# Editing a minibinder for histidine-containing phosphotransfer protein 2

The target is histidine-containing phosphotransfer protein 2 from Arabidopsis thaliana.

Target sequence: MDALIAQLQRQFRDYTISLYQQGFLDDQFTELKKLQDDGSPDFVSEVLSLFFEDCVKLISNMARALDTTGTVDFSQVGASVHQLKGSSSSVGAKRVKTLCVSFKECCEAKNYEGCVRCLQQVDIEYKALKTKLQDMFNLEKQIIQAGGIVPQVDIN

Starting binder: MSAAGHDALRDRLERLVDDIGLPRAVQALERIPGVTEKDIAKAFLLYGDVFAEDDDNPAERRTRLRN

Structure prediction before any mutation:
């Protein structure tokens, strides 16, 4: 049991570090995890659930705004990008946030093709992040089920 | 809670973060009667607009969230 716990804790630590190294997460995710306490025991999962709901809604809104036979309302698309940039920043979704910077530039330049490409990449990246976080949380569950404590991971 | 309520809670969170830092600010919101964990989570996501503005002005970013 202790050997199993140590193995799971190493897997969790290595996996978590790889998410930061690959840019799926940044230091703001570490700060988010620190906000969860006895008074808010589900805070991280609640924030992430709402973040992914926002991703679905904002991507749908932007896709509709770009799928028009008339003049594209780049101001409307830009507002959605700004909101997504904010929420991705709050959770430490570095790849999504970085795409939003480029996406905003495309909106300001009224670059339709650039906006479509950025939207496609945002859709890919938020789905990839969601899967990575599910795998990370599955490792946490396994540690707890084995009777262990989820370790704090030092990214530096 | 309504969308306007979440915006007001986000504004309150922002002011508290400036005064006492993010962890203590969240704890202060938890003490408000009728405010749920989900309400605070939504306000926290809306608070992220501060980070979006920092990327537009990198010089101001270093001074905004002194933790």
């Amino acid at each position: 049991m202790d050997a199993l716990i140590a193995q799971l804790q190493r897997q969790f630590r290595d996996y978590t570090i790889s998410l930061y190294q690959q840019g799926f997460l940044d230091d703001q995710f570490t700060e988010l995890k620190k906000l969860q306490d006895d008074g808010s025991p589900d805070f991280v999962s609640e924030v992430l659930s709402l973040f992914f709901e926002d991703c679905v809604k904002l991507i749908s809104n932007m896709a509709r705004a770009l799928d028009t036979t008339g003049t594209v309302d780049f101001s409307q698309v830009g507002a959605s990008v700004h909101q997504l940039k904010g929420s991705s920043s709050s959770v430490g979704a570095k790849r999504v946030k970085t795409l939003c910077v480029s996406f905003k530039e495309c909106c300001e330049a009224k670059n339709y093709e650039g906006c479509v490409r950025c939207l496609q990449q945002v859709d890919i990246e938020y789905k990839a992040l969601k899967t990575k976080l599910q795998d990370m949380f599955n490792l946490e569950k396994q540690i707890i089920q084995a009777g262990g404590i989820v370790p704090q991971v030092d990214i530096n | 809670m309504s969308a306007a309520g979440h915006d007001a809670l986000r504004d309150r969170l922002e002011r508290l973060v400036d005064d006492i830092g993010l962890p203590r600010a969240v704890q202060a919101l938890e003490r408000i009667p009728g405010v749920t964990e989900k309400d605070i989570a939504k306000a926290f996501l809306l608070y992220g607009d501060v980070f979006a503005e920092d990327d537009d002005n990198p010089a101001e970013r270093r001074t905004r969230l002194r933790n």

Every structure and binding outcome here comes from computation, with no experiment behind it.

## Round 1

What do Y47N, D55Q and D56E do to the starting binder?

They are predicted to weaken binding, so the start remains the template, the best design so far. Binder Asp55 and Asp56 both form salt bridges with target Lys85, and Asp56 also reaches target Lys104. Neither replacement keeps a steady contact, while binder position 47 only grazes the target before and after. The lost charge pairs are a plausible cause, though no edit is tested alone.

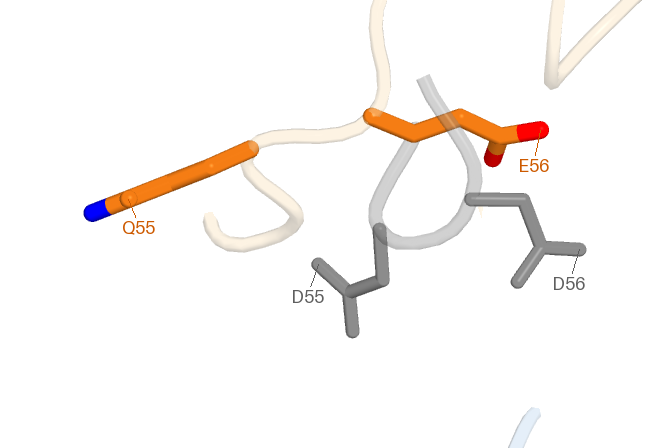
D55Q and D56E, with the old binder laid onto the new pose, old side chains gray and new ones orange; target residues, blue in close-ups, are too distant to draw. These views use one predicted model apiece and draw its polar contacts as dashes; some don't hold up in repeat predictions, and the text doesn't count them.

## Round 2

How do E30S, D49N and D56Q fare?

Predicted binding is about the same, and the template stays. Binder position 30 loses both a hydrogen bond to target Ser40 and a likely repulsion from target Asp37. Binder position 49 stays marginal and Gln56 loses touch. Binder Asp55 still pairs with target Lys85 and adds target Lys97, which may compensate.

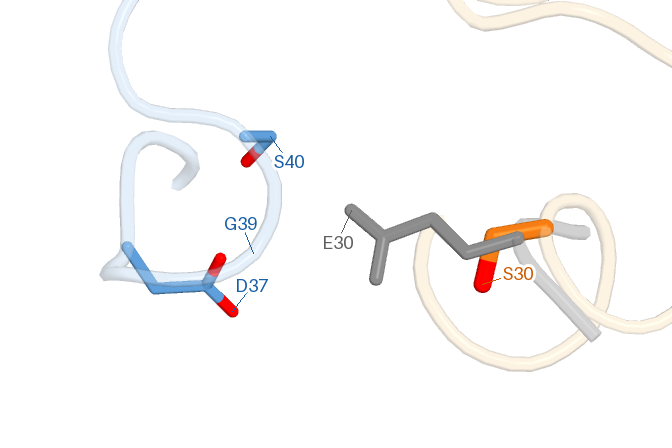
E30S beside target Asp37, Gly39 and Ser40.

## Round 3

What happens with P23Y?

The variant is about as likely to bind, by the model, and is not kept. On the binder's second helix, tyrosine rests against target Leu35 as proline does. Its extra hydrogen bond to target Asp37 brings no clear net gain.

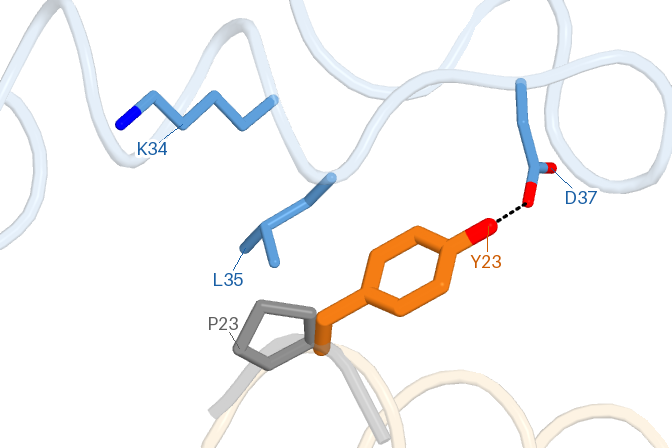
P23Y near target Lys34, Leu35 and Asp37.

## Round 4

What is the effect of L45S?

It is predicted to bind about equally well, so the template stands. Leu45, on the binder's third helix, nestles among target Val47, Leu50, Phe51 and Ser87, whereas serine reaches only Leu50. The salt bridge from binder Lys42 to target Asp54 also goes. The contacts do not explain why this costs so little.

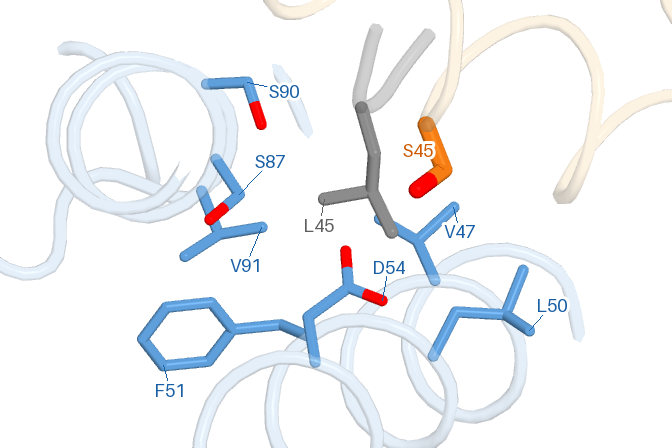
L45S among target Val47, Leu50, Phe51 and Ser87.

## Round 5

How does the binder respond to Y47T, A52H and D55Y?

It is expected to be a weaker binder, and the edits are dropped. Binder Ala52 lies against target Lys85 and hydrogen-bonds to it through the backbone, but histidine meets target Gln28 instead. Binder Tyr55 gives up aspartate's salt bridge to the same lysine, and Thr47 stays peripheral. A looser hold on target Lys85 may again be responsible.

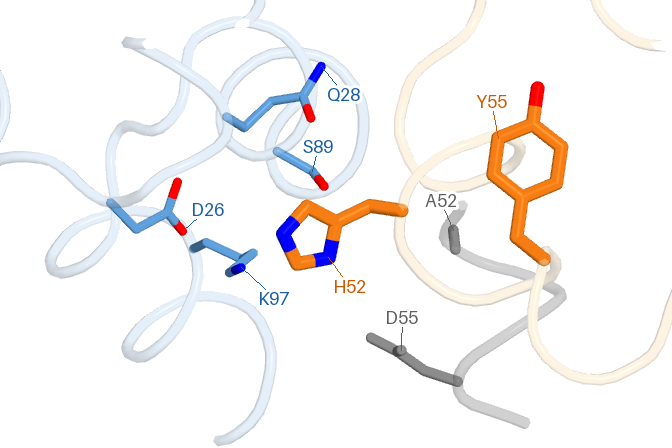
A52H and D55Y, with the old binder laid onto the new pose, near target Asp26, Gln28, Ser89 and Lys97.

## Round 6

What comes of V26Y, F51H and D56E?

The design is predicted to bind far worse, leaving the template unchanged. Binder Tyr26 keeps valine's contact with target Leu35 and adds target Phe43 and Ser40. However, binder His51 loses phenylalanine's packing against target Gln28, Ser89 and Ser90, and binder Glu56 loses aspartate's salt bridges. The blame cannot be divided among the three edits.

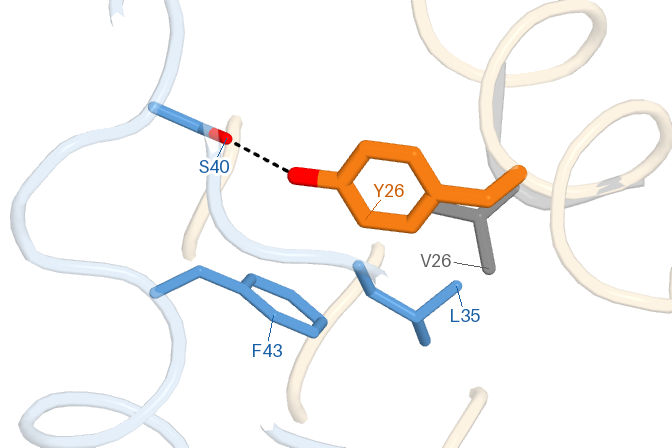
V26Y with target Leu35, Ser40 and Phe43.

## Round 7

Where do F51T, A52E and D55E leave the design?

Modelled binding hardly moves, and the edits are not adopted. Binder positions 51 and 55 both lose their contacts. Binder Glu52, however, reaches further than alanine, forming a salt bridge with target Lys85 and a hydrogen bond with target Ser89. This suggests that the acid facing that lysine can come from more than one position.

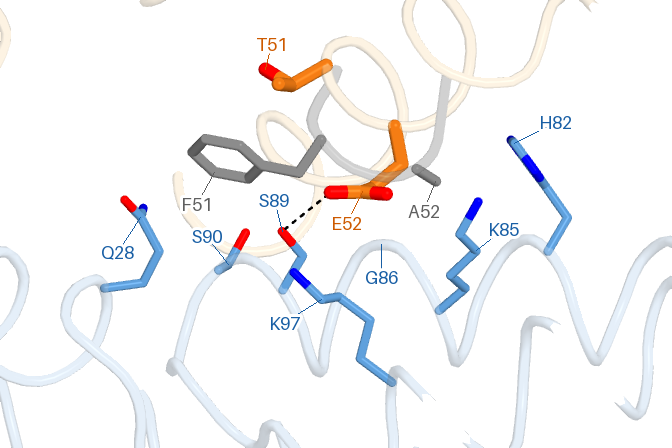
A52E and F51T near target Gln28, Lys85, Gly86, Ser89 and Ser90.

## Round 8

What follows from L22G, I40M and D55Q?

The variant is far less likely to bind, by the model, and is discarded. In the template, binder Leu22, Ile40 and Asp55 meet target Leu35, Phe43 and Lys85, respectively. The variant cannot be placed reliably, so its contacts are unknown. Glycine removes a hydrophobic side chain and can destabilize a helix, which is one possible cause.

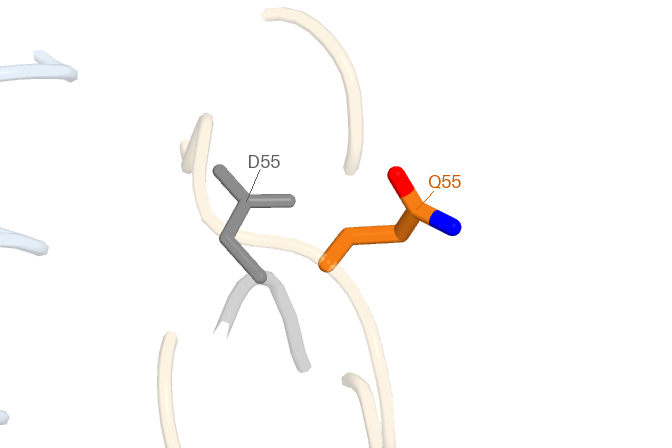
D55Q, with the old binder laid onto the new pose and no target residue near enough to draw.

## Round 9

What does E30N do alone?

It leaves predicted binding essentially unchanged, and the template holds. Asparagine removes the binder's negative charge near target Asp37, but only brushes target Ser40, to which glutamate hydrogen-bonds. The two effects may cancel.

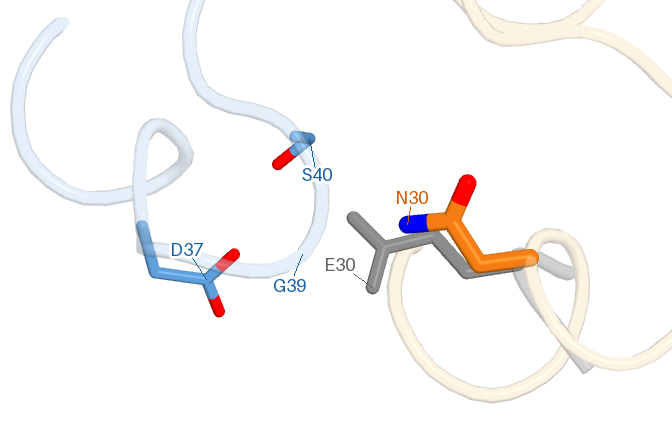
E30N next to target Asp37, Gly39 and Ser40.

## Round 10

How does K42R compare with the template?

It is predicted to strengthen binding slightly and becomes the new template. Both lysine and arginine at this third-helix position pair with target Asp54, though arginine's broad charged group may suit the carboxylate better. New links from binder Asp49 to target His82 and from binder Asp55 to target Lys97 could also contribute.

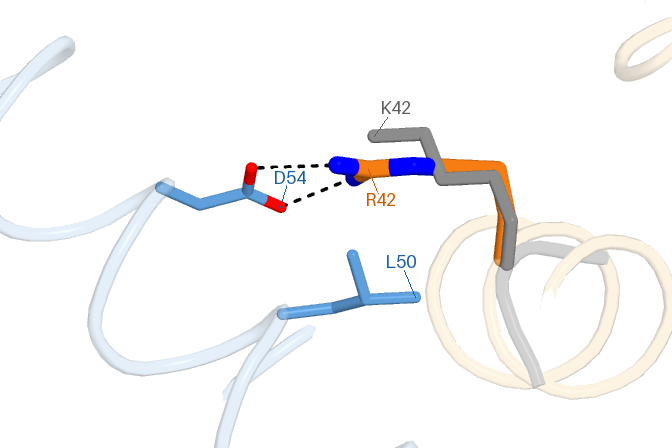
K42R with target Leu50 and Asp54.

## Round 11

What does P23R bring?

The result is expected to be a comparable binder and is not carried forward. Arginine takes over proline's contact with target Leu35. Elsewhere, binder Asp54 replaces binder Asp56 as a partner for target Lys85, another hint that nearby acids can stand in for each other.

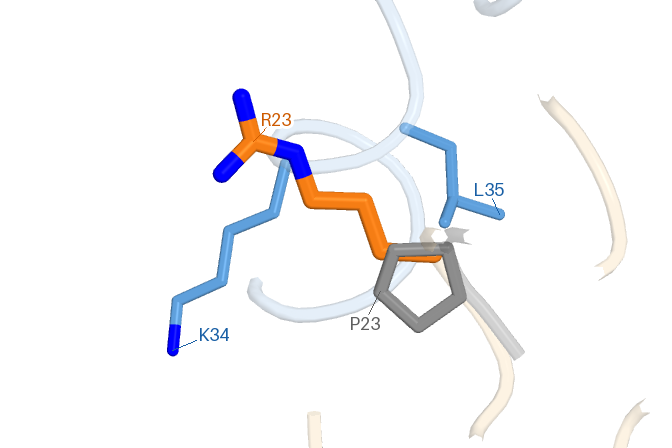
P23R beside target Lys34 and Leu35.

## Round 12

How do E30R, R42Q and F44L work out together?

They make no real difference to predicted binding, so the template stays. Binder Arg30 turns the like-charge encounter with target Asp37 into a salt bridge, while binder Gln42 loses the bridge to target Asp54. Binder Leu44 keeps target Phe43 and a backbone hydrogen bond to target Ser90, but lacks phenylalanine's reach to target Leu32, Leu35 and Val47. Gains and losses may balance.

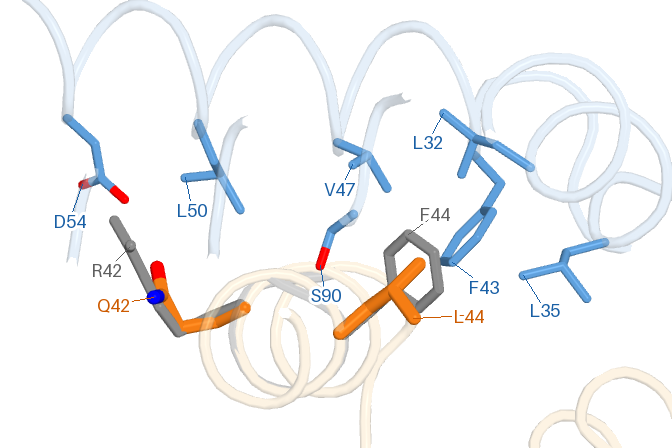
F44L and R42Q amid target Leu32, Leu35, Phe43, Val47, Asp54 and Ser90.

## Round 13

What is the outcome of E30N, I40Y and R42F?

They are predicted to weaken binding greatly and are set aside. No trustworthy complex emerges to show new contacts. E30N is neutral alone in round 9, so suspicion falls on the other two. Tyrosine may be too bulky where binder Ile40 meets target Phe43. Binder Phe42 cannot form a salt bridge with target Asp54, although rounds 4 and 12 tolerate losing that bridge.

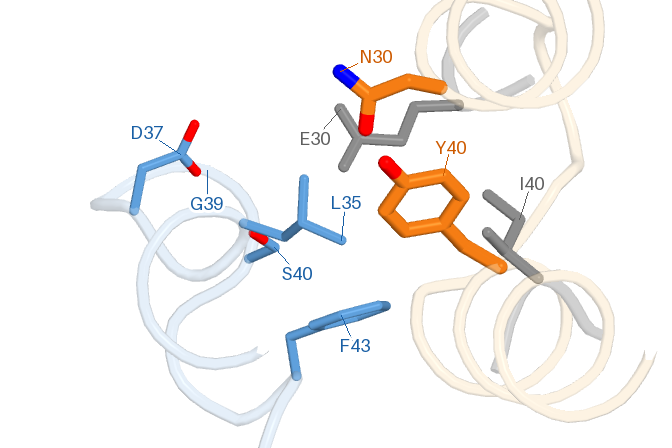
E30N and I40Y with target Leu35, Asp37, Ser40 and Phe43.

## Round 14

What happens with E30R, K38R and D55Q?

This design is slightly more likely to bind, by the model, and takes over as the template. Binder Arg38 keeps lysine's contact with target Leu50 and adds salt bridges to target Glu46 and Glu53. Binder Arg30 retains the hydrogen bond to target Ser40, adds one to the backbone of target Leu35, and removes a like charge near target Asp37. Better charge matching plausibly outweighs the salt bridge to target Lys97 lost at binder position 55.

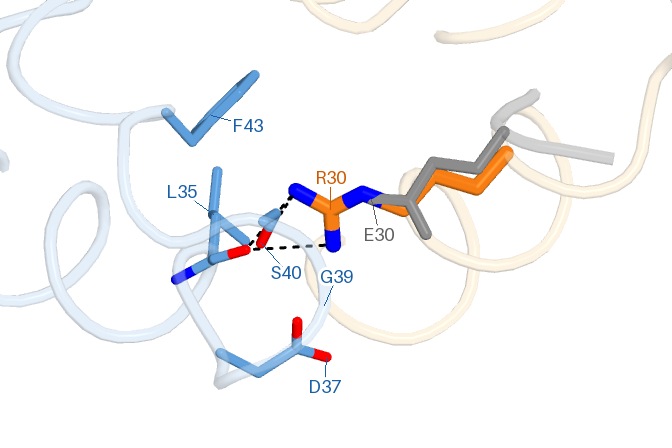
E30R near target Leu35, Asp37 and Ser40.

## Round 15

How do P23R, F44L and F51I fare?

The variant is predicted to bind better, and all three edits enter the template. Binder Arg23 still lies against target Leu35, and binder Ile51 keeps phenylalanine's partners, target Gln28, Ser89 and Ser90. Binder Leu44 packs against target Phe43 in place of Leu32, Leu35, Val47 and Ser90, while preserving the backbone hydrogen bond to Ser90. The aliphatic side chains may fit more comfortably, but the contacts offer no clear explanation and no edit earns sole credit.

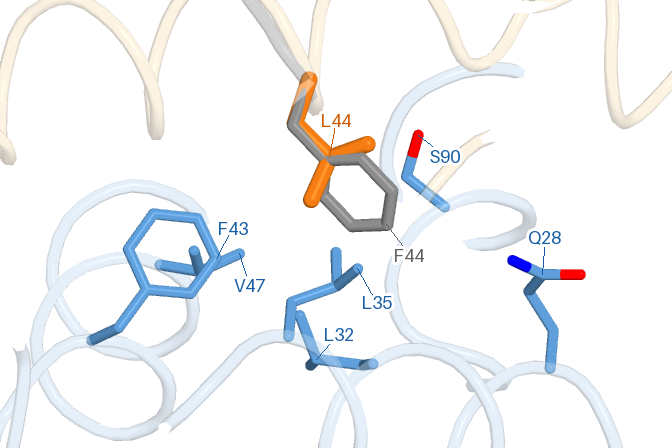
F44L among target Leu32, Leu35, Phe43, Val47 and Ser90.

## Round 16

What is the effect of R10M, R23Q and V35I?

Expected binding stays level, and the template is retained. Binder position 10, in the first helix, and position 35, in a loop, have no lasting contact before or after. Binder Gln23 keeps target Leu35 and adds packing and a hydrogen bond at target Lys34, without evident benefit.

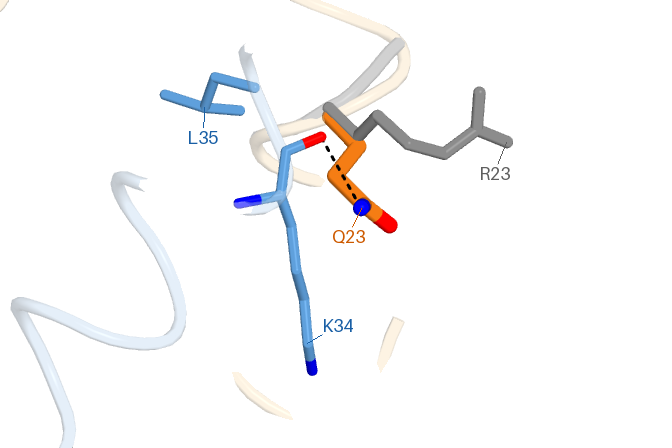
R23Q alongside target Lys34 and Leu35.

## Round 17

What comes of L22F, L45H and Q55F?

The design is predicted to bind much like the template and does not replace it. Binder Phe22 still meets target Leu35. Binder His45 keeps leucine's neighbors and adds hydrogen bonds to target Ser90 and the backbone of target Val47. Binder Phe55 trades a hydrogen bond with target Lys97 for packing against target Asp26, Asp27 and Gln28. Losing the bridge from binder Arg38 to target Glu46 may offset any gain.

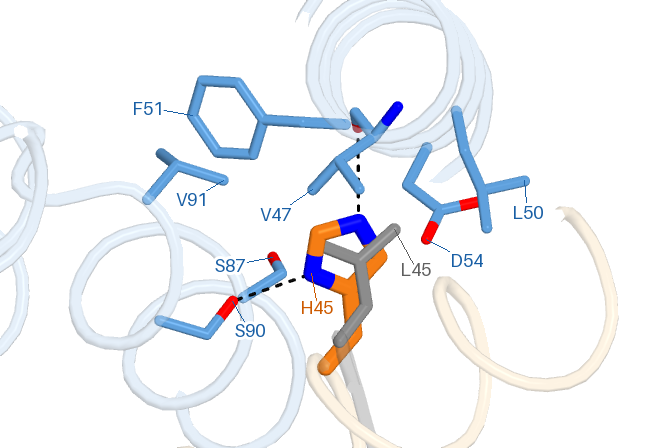
L45H with target Val47, Leu50, Phe51, Ser87 and Ser90.

## What does this target want from a binder?

The best design is that of round 15, carrying P23R, E30R, K38R, K42R, F44L, F51I and D55Q. It is predicted to bind far better than the start, and its interface is modelled with confidence.

Final binder: MSAAGHDALRDRLERLVDDIGLRRAVQALRRIPGVTERDIARALLLYGDVIAEDQDNPAERRTRLRN

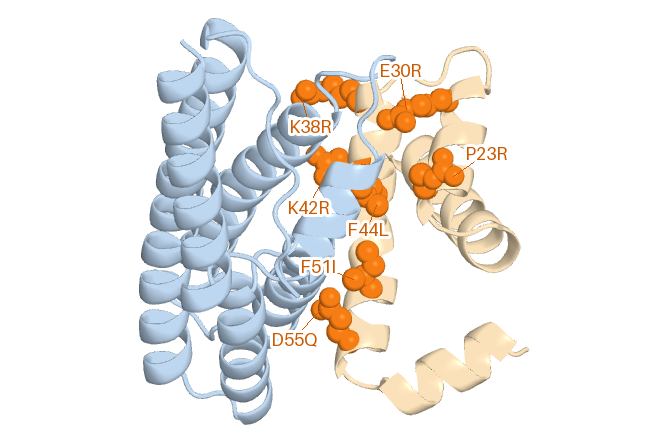
The whole final complex, with the target pale blue, the binder pale orange and side chains that differ from the start as orange spheres.

The predictions favor a hydrophobic center built from the binder's second and third helices. Binder Leu22 and Val26 cover target Leu35, binder Ile40 and Leu44 meet target Phe43, and binder Ala41 and Leu45 lie over target Val47. The backbone at binder positions 44 and 48 hydrogen-bonds to target Ser90. Aliphatic side chains suffice at binder positions 44 and 51, while positions 23 and 45 tolerate varied chemistry.

Around that center, the predictions favor complementary charge. Arginines at binder positions 30, 38 and 42 suit the target's Asp37 loop and its acidic Glu46, Glu53 and Asp54. Target Lys85 and Lys97 call for an acid, supplied here by binder Asp56.

The changes to avoid are less certain, because every predicted loss involves several edits. The predictions disfavor combinations that strip contacts from target Lys85 without replacing them, put glycine at binder position 22, or place longer or bulkier side chains at binder positions 26 and 40.